The target was a DsbA family protein from Acetobacteraceae, with this sequence: MLTGLKAGEQVSMVDPVLRLASAHYGLVGRQGAARVYMVIDPLCPFSTRAFSTLRAAIEEGRIQLALVPISINDHENGGASTLAALELLSASAAEMGDTWRRISNLGHAEPDHTPNDTAQAALTLNLAAAHAIQMRGTPTFVWKDRLGVSRKEAGVPDDINQFLASLPPHE

The starting binder was a nanobody (VHH), numbered sequentially here rather than by an antibody scheme: QVQLQESGGGLVQPGGSLRLSCAASGFTSSIVYMRWYRQAPGEEREFVAFIAVKTGFTNYADSVKGRFTISRDNGKNTLYLQMNSLKPEDTAVYFCVARARDRPDSWGQGTQVTVSS

Structure prediction before any mutation:
């Protein structure tokens, strides 16, 4: 939404981990596991595939996903992504992952779900966060690696084991 | 078995108006979304307007906001697109598209809109 400051001042000094930590997200996986922020469009097939690919690591307690819904595919699906993102942002943080599994299986938000102002405000802030970290598509993964360096990676990880090895050991 | 029949296209001068209609029949599942897409020669299909059937939520492509209005007739399963302030850039074949619950999108055959001076 907000696309930066002034011409000539568009230098992103934003730590993407800190920026997404203040976004609106749901949680999937064990509290205390290494947290990985995942910016998603709920109807993006690459986002859905990445979620499935990470299921075992989440269940084993190696990572906790912080799901950050946005809507970037409305130009193709007409508004279905916005409705799906709003339904995710209306769910509790603990229920967002299951809500997303249902929406991705259906290919659309629940037909009688009416978006509310709180969810709309959250989507607006998440879109601004995605822009601020210079995201280029979904899914985008953002985390602190084992050296404390903030990382950002677009798309499904090519090597899941290498990705998992980059994460800090968690208590 | 599922049919979407568009009508209302034609030739109009810039600044003019047209109203497109789409009659839907043969659906066995509830229609969840209805949309208009358009395709100019040599271009990919492009989204125009969207309506969620149950809630009335609408969305529009930026290029048509303020000029086009999508609506439905609840009793007749008819979708409309009111197009005002038409520009040559609006010249395209316009398609009605319906998404029924748990089914892929159904597309109409299209109706030609030509905006020419």
């Amino acid at each position: 939404m907000l696309t930066g400051l002034k011409a000539g001042e568009q230098v992103s000094m934003v730590d993407p981990v800190l920026r997404l930590a203040s976004a609106h997200y749901g949680l999937v996986g064990r509290q205390g596991a290494a947290r990985v922020y995942m910016v998603i469009d709920p109807l993006c097939p690459f986002s859905t595939r990445a979620f499935s690919t990470l299921r075992a690591a989440i269940e084993e307690g190696r990572i906790q996903l912080a799901l950050v819904p946005i809507s970037i595919n409305d130009h193709e699906n007409g508004g279905a992504s916005t409705l799906a993102a709003l339904e995710l942002l209306s769910a509790s943080a603990a229920e967002m992952g299951d809500t997303w599994r249902r929406i991705s299986n259906l290919g659309h938000a629940e037909p009688d779900h009416t978006p509310n102002d709180t969810a709309q405000a959250a989507l607006t802030l998440n879109l601004a966060a995605a822009h601020a970290i210079q995201m280029r598509g979904t899914p985008t993964f953002v985390w602190k690696d084992r050296l404390g360096v903030s990382r950002k990676e677009a798309g499904v990880p090519d090597d899941i084991n290498q990705f998992l090895a980059s994460l800090p050991p968690h208590e | 078995q599922v049919q979407l029949q568009e009508s209302g296209g034609g030739l109009v001068q810039p600044g003019g108006s047209l109203r497109l209609s789409c009659a839907a029949s043969g659906f066995t599942s509830s229609i969840v979304y209805m949309r208009w897409y358009r395709q100019a020669p040599g271009e990919e299909r492009e989204f125009v307007a969207f309506i969620a059937v149950k809630t009335g939520f609408t969305n529009y492509a930026d290029s048509v906001k303020g000029r086009f209005t999508i609506s439905r007739d609840n009793g007749k399963n008819t979708l409309y697109l009111q197009m005002n302030s038409l520009k040559p850039e609006d010249t395209a074949v316009y398609f009605c598209v319906a998404r029924a619950r748990d089914r892929p999108d159904s597309w109409g055959q299209g109706t030609q809109v030509t905006v020419s001076s």

The site comprised two stretches of the target: D74 to L83, where the G78–G79 loop links helical residues, and L106 to P115, mostly a loop bearing H108 and the acidic E110 and D112. All structures and effects on binding described here were computed, and none was measured in a laboratory.

## Candidate 1: V32 and K54

The V32->I/K54->R mutant looked like a step backward in predicted binding. Binder V32 in CDR1 had rested against target H108 and P111, and K54 in CDR2 against target P111 and D112. The mutant adopted a different pose, with I32 only grazing target S104 to L106 and R54 grazing target L106. Neither mutation could be blamed individually.

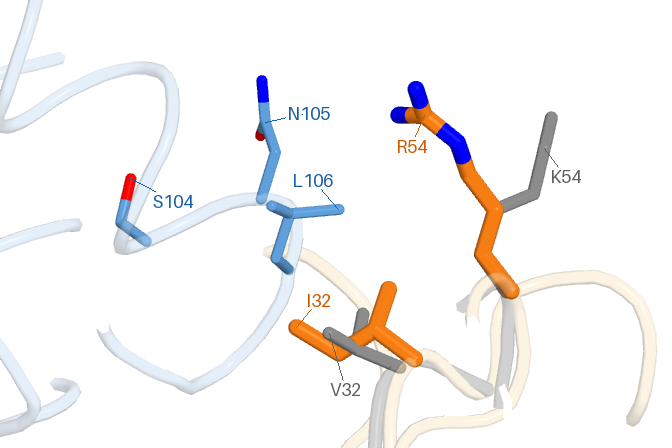
V32->I/K54->R near target S104, N105 and L106, with the old binder laid onto the new pose (old side chains gray, new orange, target blue). Only one of the repeated predictions is pictured each time, with dashes for its possible hydrogen bonds; the text goes by what most predictions agree on, which may be fewer bonds.

## Candidate 2: R101

Under R101->A, predicted affinity fell sharply. R101 in CDR3 had formed a salt bridge with target E110, and the mutant could not be placed reliably. Alanine's methyl group offers neither charge nor hydrogen bonding, so the loss of a polar contact was a plausible cause.

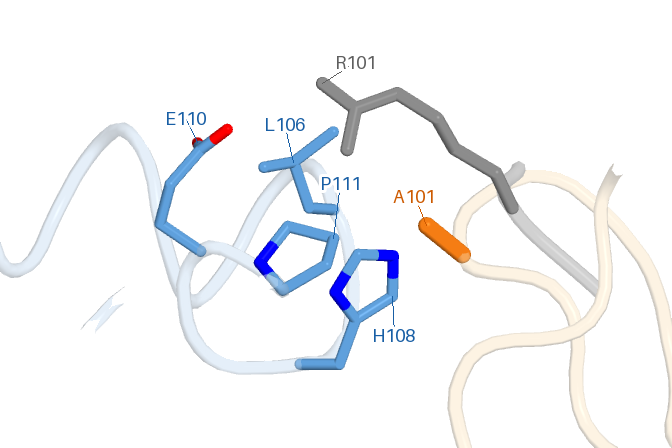
R101->A laid onto the earlier pose, with target L106, H108, E110 and P111.

## Candidate 3: F50

The binder with F50->S was predicted to underperform the running best by a wide margin. F50 in CDR2 had covered target G78, G79, A80 and L83, and no dependable pose emerged with serine. Glycines leave the backbone exposed to a flat ring, and a small polar residue probably could not replace that packing.

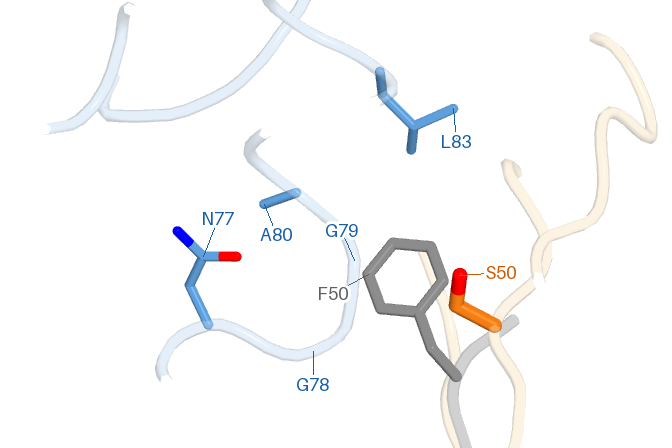
F50->S with target N77 to A80 and L83.

## Candidate 4: R99

On this prediction, R99->Y made binding much weaker. R99 in CDR3 had hydrogen-bonded to the backbone of target L106 and lain against target H108. The mutant's placement was uncertain, but a rigid ring may have fitted poorly where a flexible polar chain had reached the backbone.

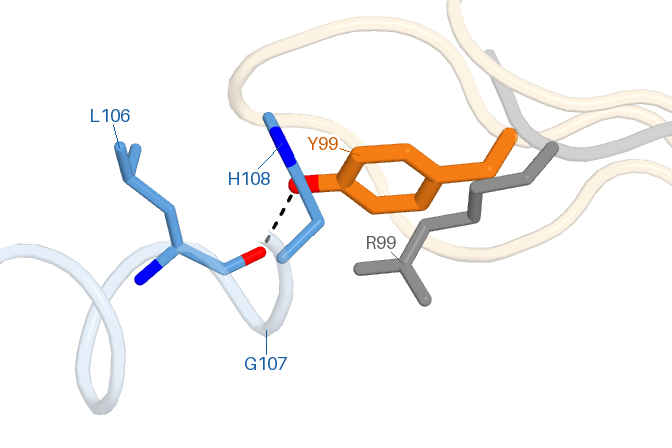
R99->Y with target L106, G107 and H108.

## Candidate 5: Y33

The Y33->K variant showed greatly reduced binding in the model. Y33 in CDR1 had joined both stretches of the site, contacting target A80, L83 and H108 and hydrogen-bonding to the backbone of target A109. Lysine gave no trustworthy pose, perhaps because it lacks the ring's broad face.

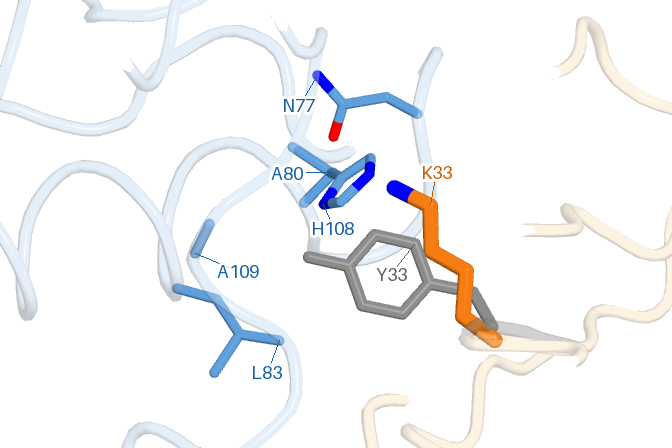
Y33->K laid onto the earlier pose, with target A80, L83, H108 and A109.

## Candidate 6: K54 and R99

The K54->R/R99->Q mutant looked like an improvement in predicted binding and replaced the starting design as the running best. Like the lysine, R54 lay against target P111, but it also formed a salt bridge with target D112. Q99 hydrogen-bonded to the backbone of target G107, replacing the arginine's contacts with target L106 and H108. Binder R101 lost its salt bridge to target E110. Either new interaction could have outweighed that loss.

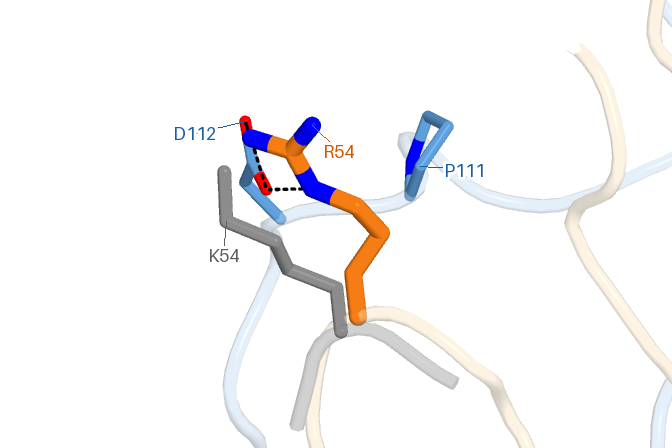
K54->R with target P111 and D112.

## Candidate 7: F50 and N59

Under F50->S/N59->Y, computed affinity dropped steeply, and no reliable pose remained. N59 in CDR2 had touched target G78 and hydrogen-bonded to its backbone, next to the binder's F50 ring. Since F50->S had been damaging alone, the result revealed little about tyrosine at 59.

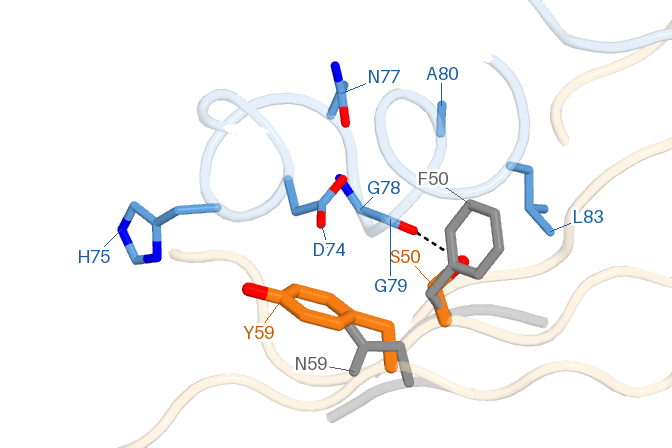
F50->S/N59->Y with target D74, H75, N77 to A80 and L83.

## Candidate 8: D102

The binder with D102->G was predicted to outbind the running best and was carried forward. D102 in CDR3 had made no stable contact, whereas the G102 backbone hydrogen-bonded to target H108. Binder R101 regained its salt bridge to target E110 and settled against target L106. In exchange, binder Y33 lost its bond to target A109, and binder T55 its packing against target D112. Glycine's flexibility, or the removal of a negative charge near an acidic loop, may have let CDR3 fit better.

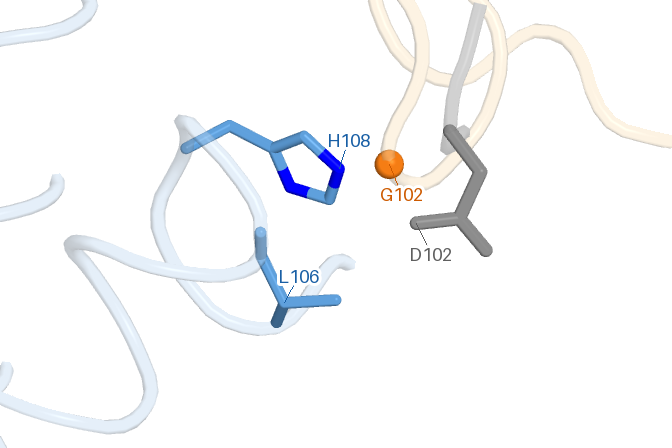
D102->G with target L106 and H108.

## Candidate 9: T55

On this prediction, T55->I made binding stronger, and the mutation was kept. T55 in CDR2 had only brushed target P111 to T114, while I55 packed against target D112. The longer side chain probably closed a gap to the loop.

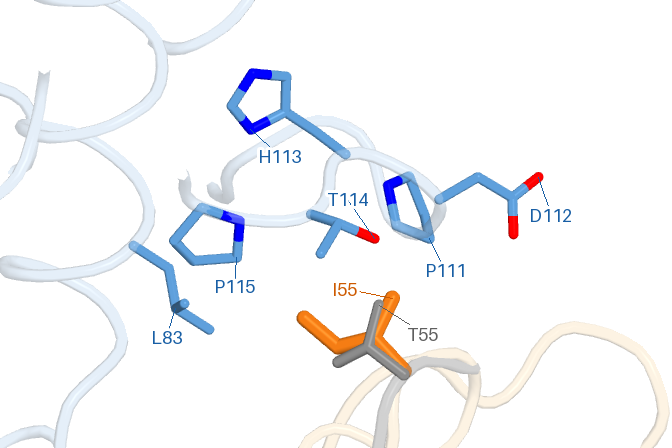
T55->I with target L83 and P111 to P115.

## Candidate 10: A52 and R101

The A52->I/R101->P variant showed far weaker predicted binding and had no credible pose. A52 in CDR2 had lightly touched target L83, and binder R101 had engaged target L106 and E110. Isoleucine may have crowded the interface, or proline may have distorted CDR3 while removing its polar contact. The two effects were not separated.

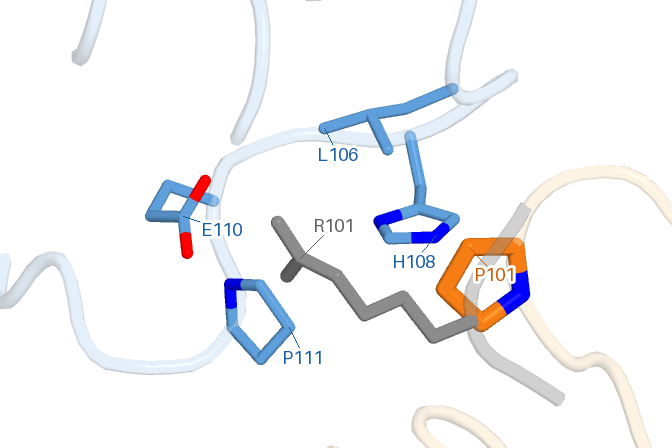
R101->P laid onto the earlier pose, with target L106, H108, E110 and P111.

## Candidate 11: Y33 and F50

The Y33->T/F50->W mutant looked like a large step backward in the model, which could not position it with confidence. Both original binder rings had contacted target A80 and L83. Shrinking one and enlarging the other probably disrupted this shared packing, although tryptophan's own effect remained unknown.

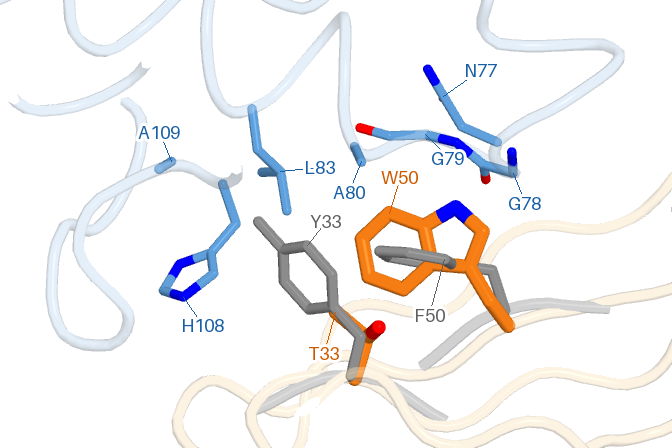
Y33->T/F50->W laid onto the earlier pose, with target N77 to A80, L83 and H108.

## Candidate 12: A52 and A100

Under A52->S/A100->M, expected affinity went down. Binder S52 skimmed target L83 as alanine had, and M100 in CDR3 made no lasting contact where alanine had grazed target H108. These small differences did not explain the decline.

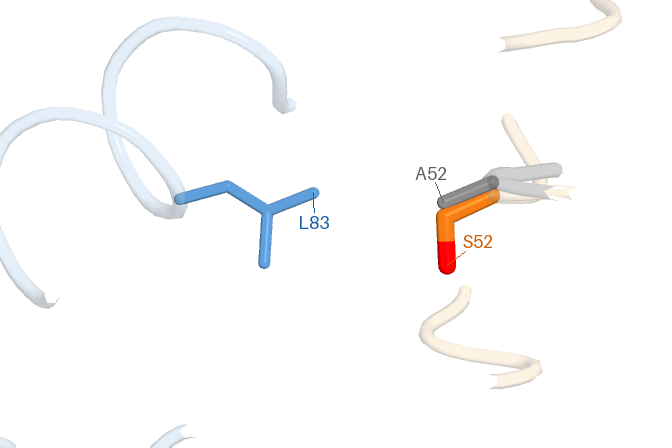
A52->S with target L83.

## Candidate 13: F57

The binder with F57->I roughly matched the running best in predicted binding and was not retained. F57 in CDR2 had leaned on target L83, whereas I57 met target P115. One nonpolar contact apparently compensated for the other.

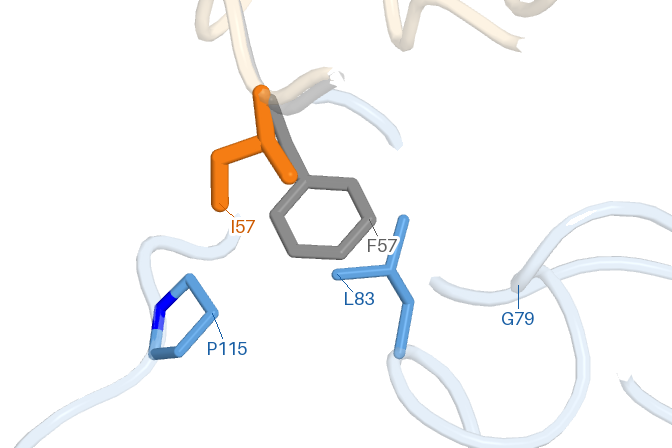
F57->I with target G79, L83 and P115.

## Candidate 14: Y33

On this prediction, Y33->T alone made binding much weaker. T33 kept none of the tyrosine's contacts with target A80, L83 and H108. The pose shifted, and binder R35 lost its hydrogen bond to the backbone of target N77. Together with the lysine result, this suggested that the ring helped to seat the whole nanobody.

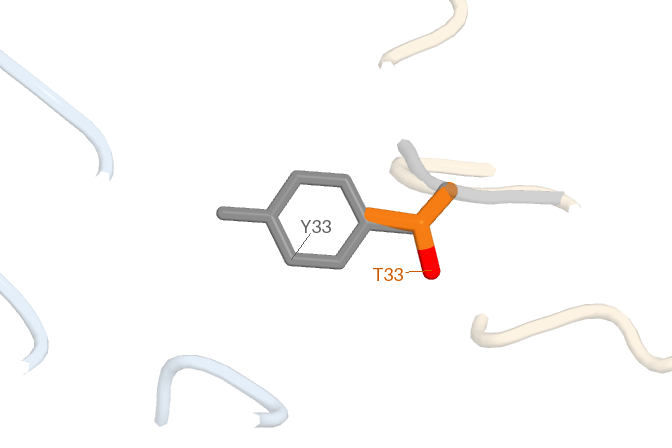
Y33->T with the old binder laid onto the new pose and no target residue near enough to draw.

## Candidate 15: F50

The F50->H variant showed greatly reduced binding in the model. Binder H50 still touched target G78 but had lost target G79, A80 and L83. Aromaticity alone therefore seemed insufficient: as with serine, a smaller and more polar side chain appeared to suit this nonpolar patch poorly.

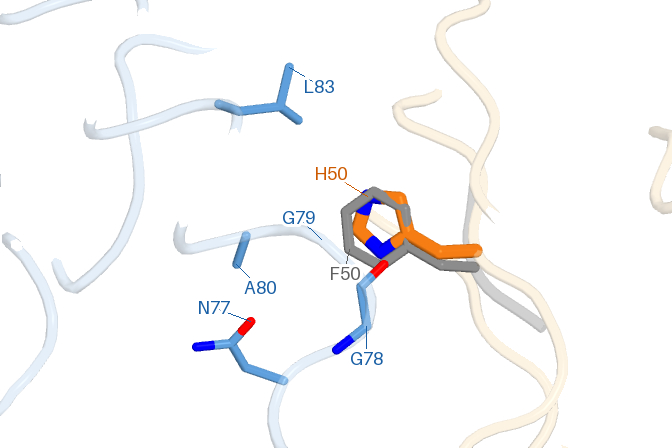
F50->H with target N77 to A80 and L83.

## Candidate 16: R101

The R101->N mutant looked about even with the running best in predicted binding and was not adopted. N101 hydrogen-bonded to target H108 instead of engaging target L106 and E110, and binder Y33 recovered its bond to the backbone of target A109. In this background, the salt bridge appeared replaceable by other polar contacts.

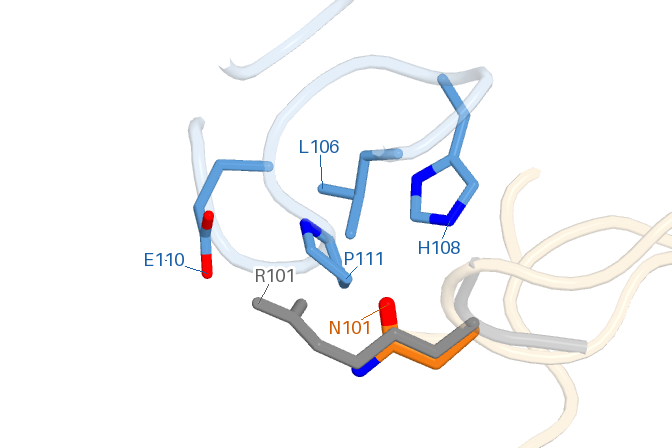
R101->N with target L106, H108, E110 and P111.

## Candidate 17: I55

Under I55->K, modelled affinity held about steady, so isoleucine stayed. Binder K55 preserved the packing against target D112 and added hydrogen bonds to that residue's backbone and to target T114. Reaching the loop seemed to matter most, and the cost of desolvating and ordering lysine may have offset the new bonds.

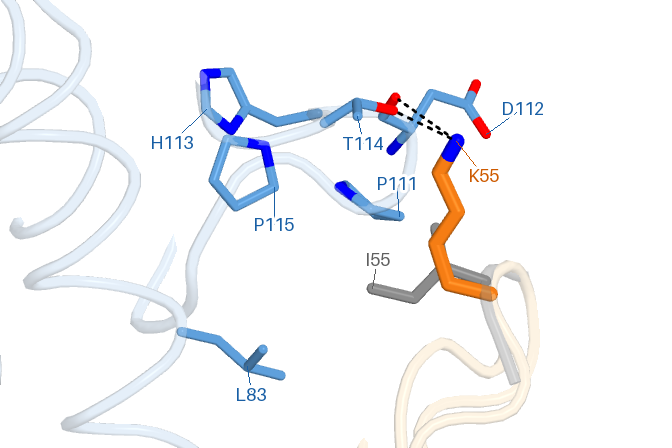
I55->K with target L83 and P111 to P115.

## Final design

The best design overall was candidate 9, which carried K54->R/T55->I/R99->Q/D102->G. It had a confidently modelled interface and was predicted to bind far better than the start.

Its sequence was: QVQLQESGGGLVQPGGSLRLSCAASGFTSSIVYMRWYRQAPGEEREFVAFIAVRIGFTNYADSVKGRFTISRDNGKNTLYLQMNSLKPEDTAVYFCVAQARGRPDSWGQGTQVTVSS

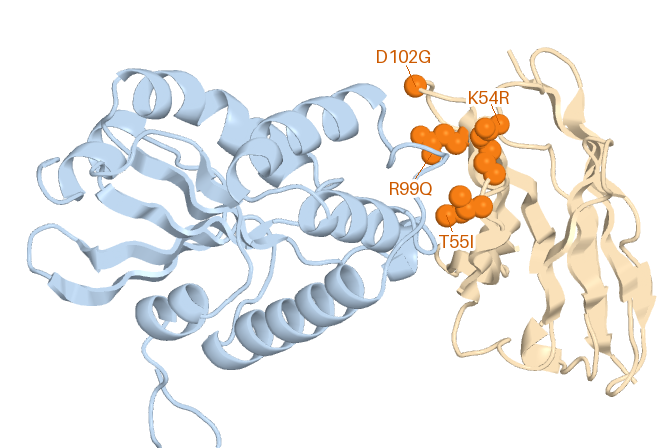
The whole final complex, with the target pale blue, the binder pale orange and the mutated side chains as orange spheres.

## What the predictions favored

The predictions favored an aromatic core on the binder, with Y33 spanning target A80, L83 and H108, and F50 covering target G78 to A80 and L83. Around it, binder R35, Y37 and N59 hydrogen-bonded to the target backbone at N77, E76 and G78, respectively, and binder F47 lay against target G78. None of these four was varied alone.

Along the target's acidic loop, the preferred CDR2 had a side chain at 55 long enough to reach target D112, either isoleucine or lysine. Binder R54 and Q99 were favored as a pair, supplying a salt bridge to target D112 and a hydrogen bond to the backbone of target G107. CDR3 did best with glycine at 102 and a polar residue, arginine or asparagine, at 101. Binder position 57 accepted either phenylalanine or isoleucine.

The predictions argued against lysine or threonine at binder position 33, serine or histidine at 50, tyrosine at 99 and alanine at 101. The substitutions at 32, 52, 59 and 100, like W50 and P101, appeared only in unfavorable pairs, so their individual effects remained open.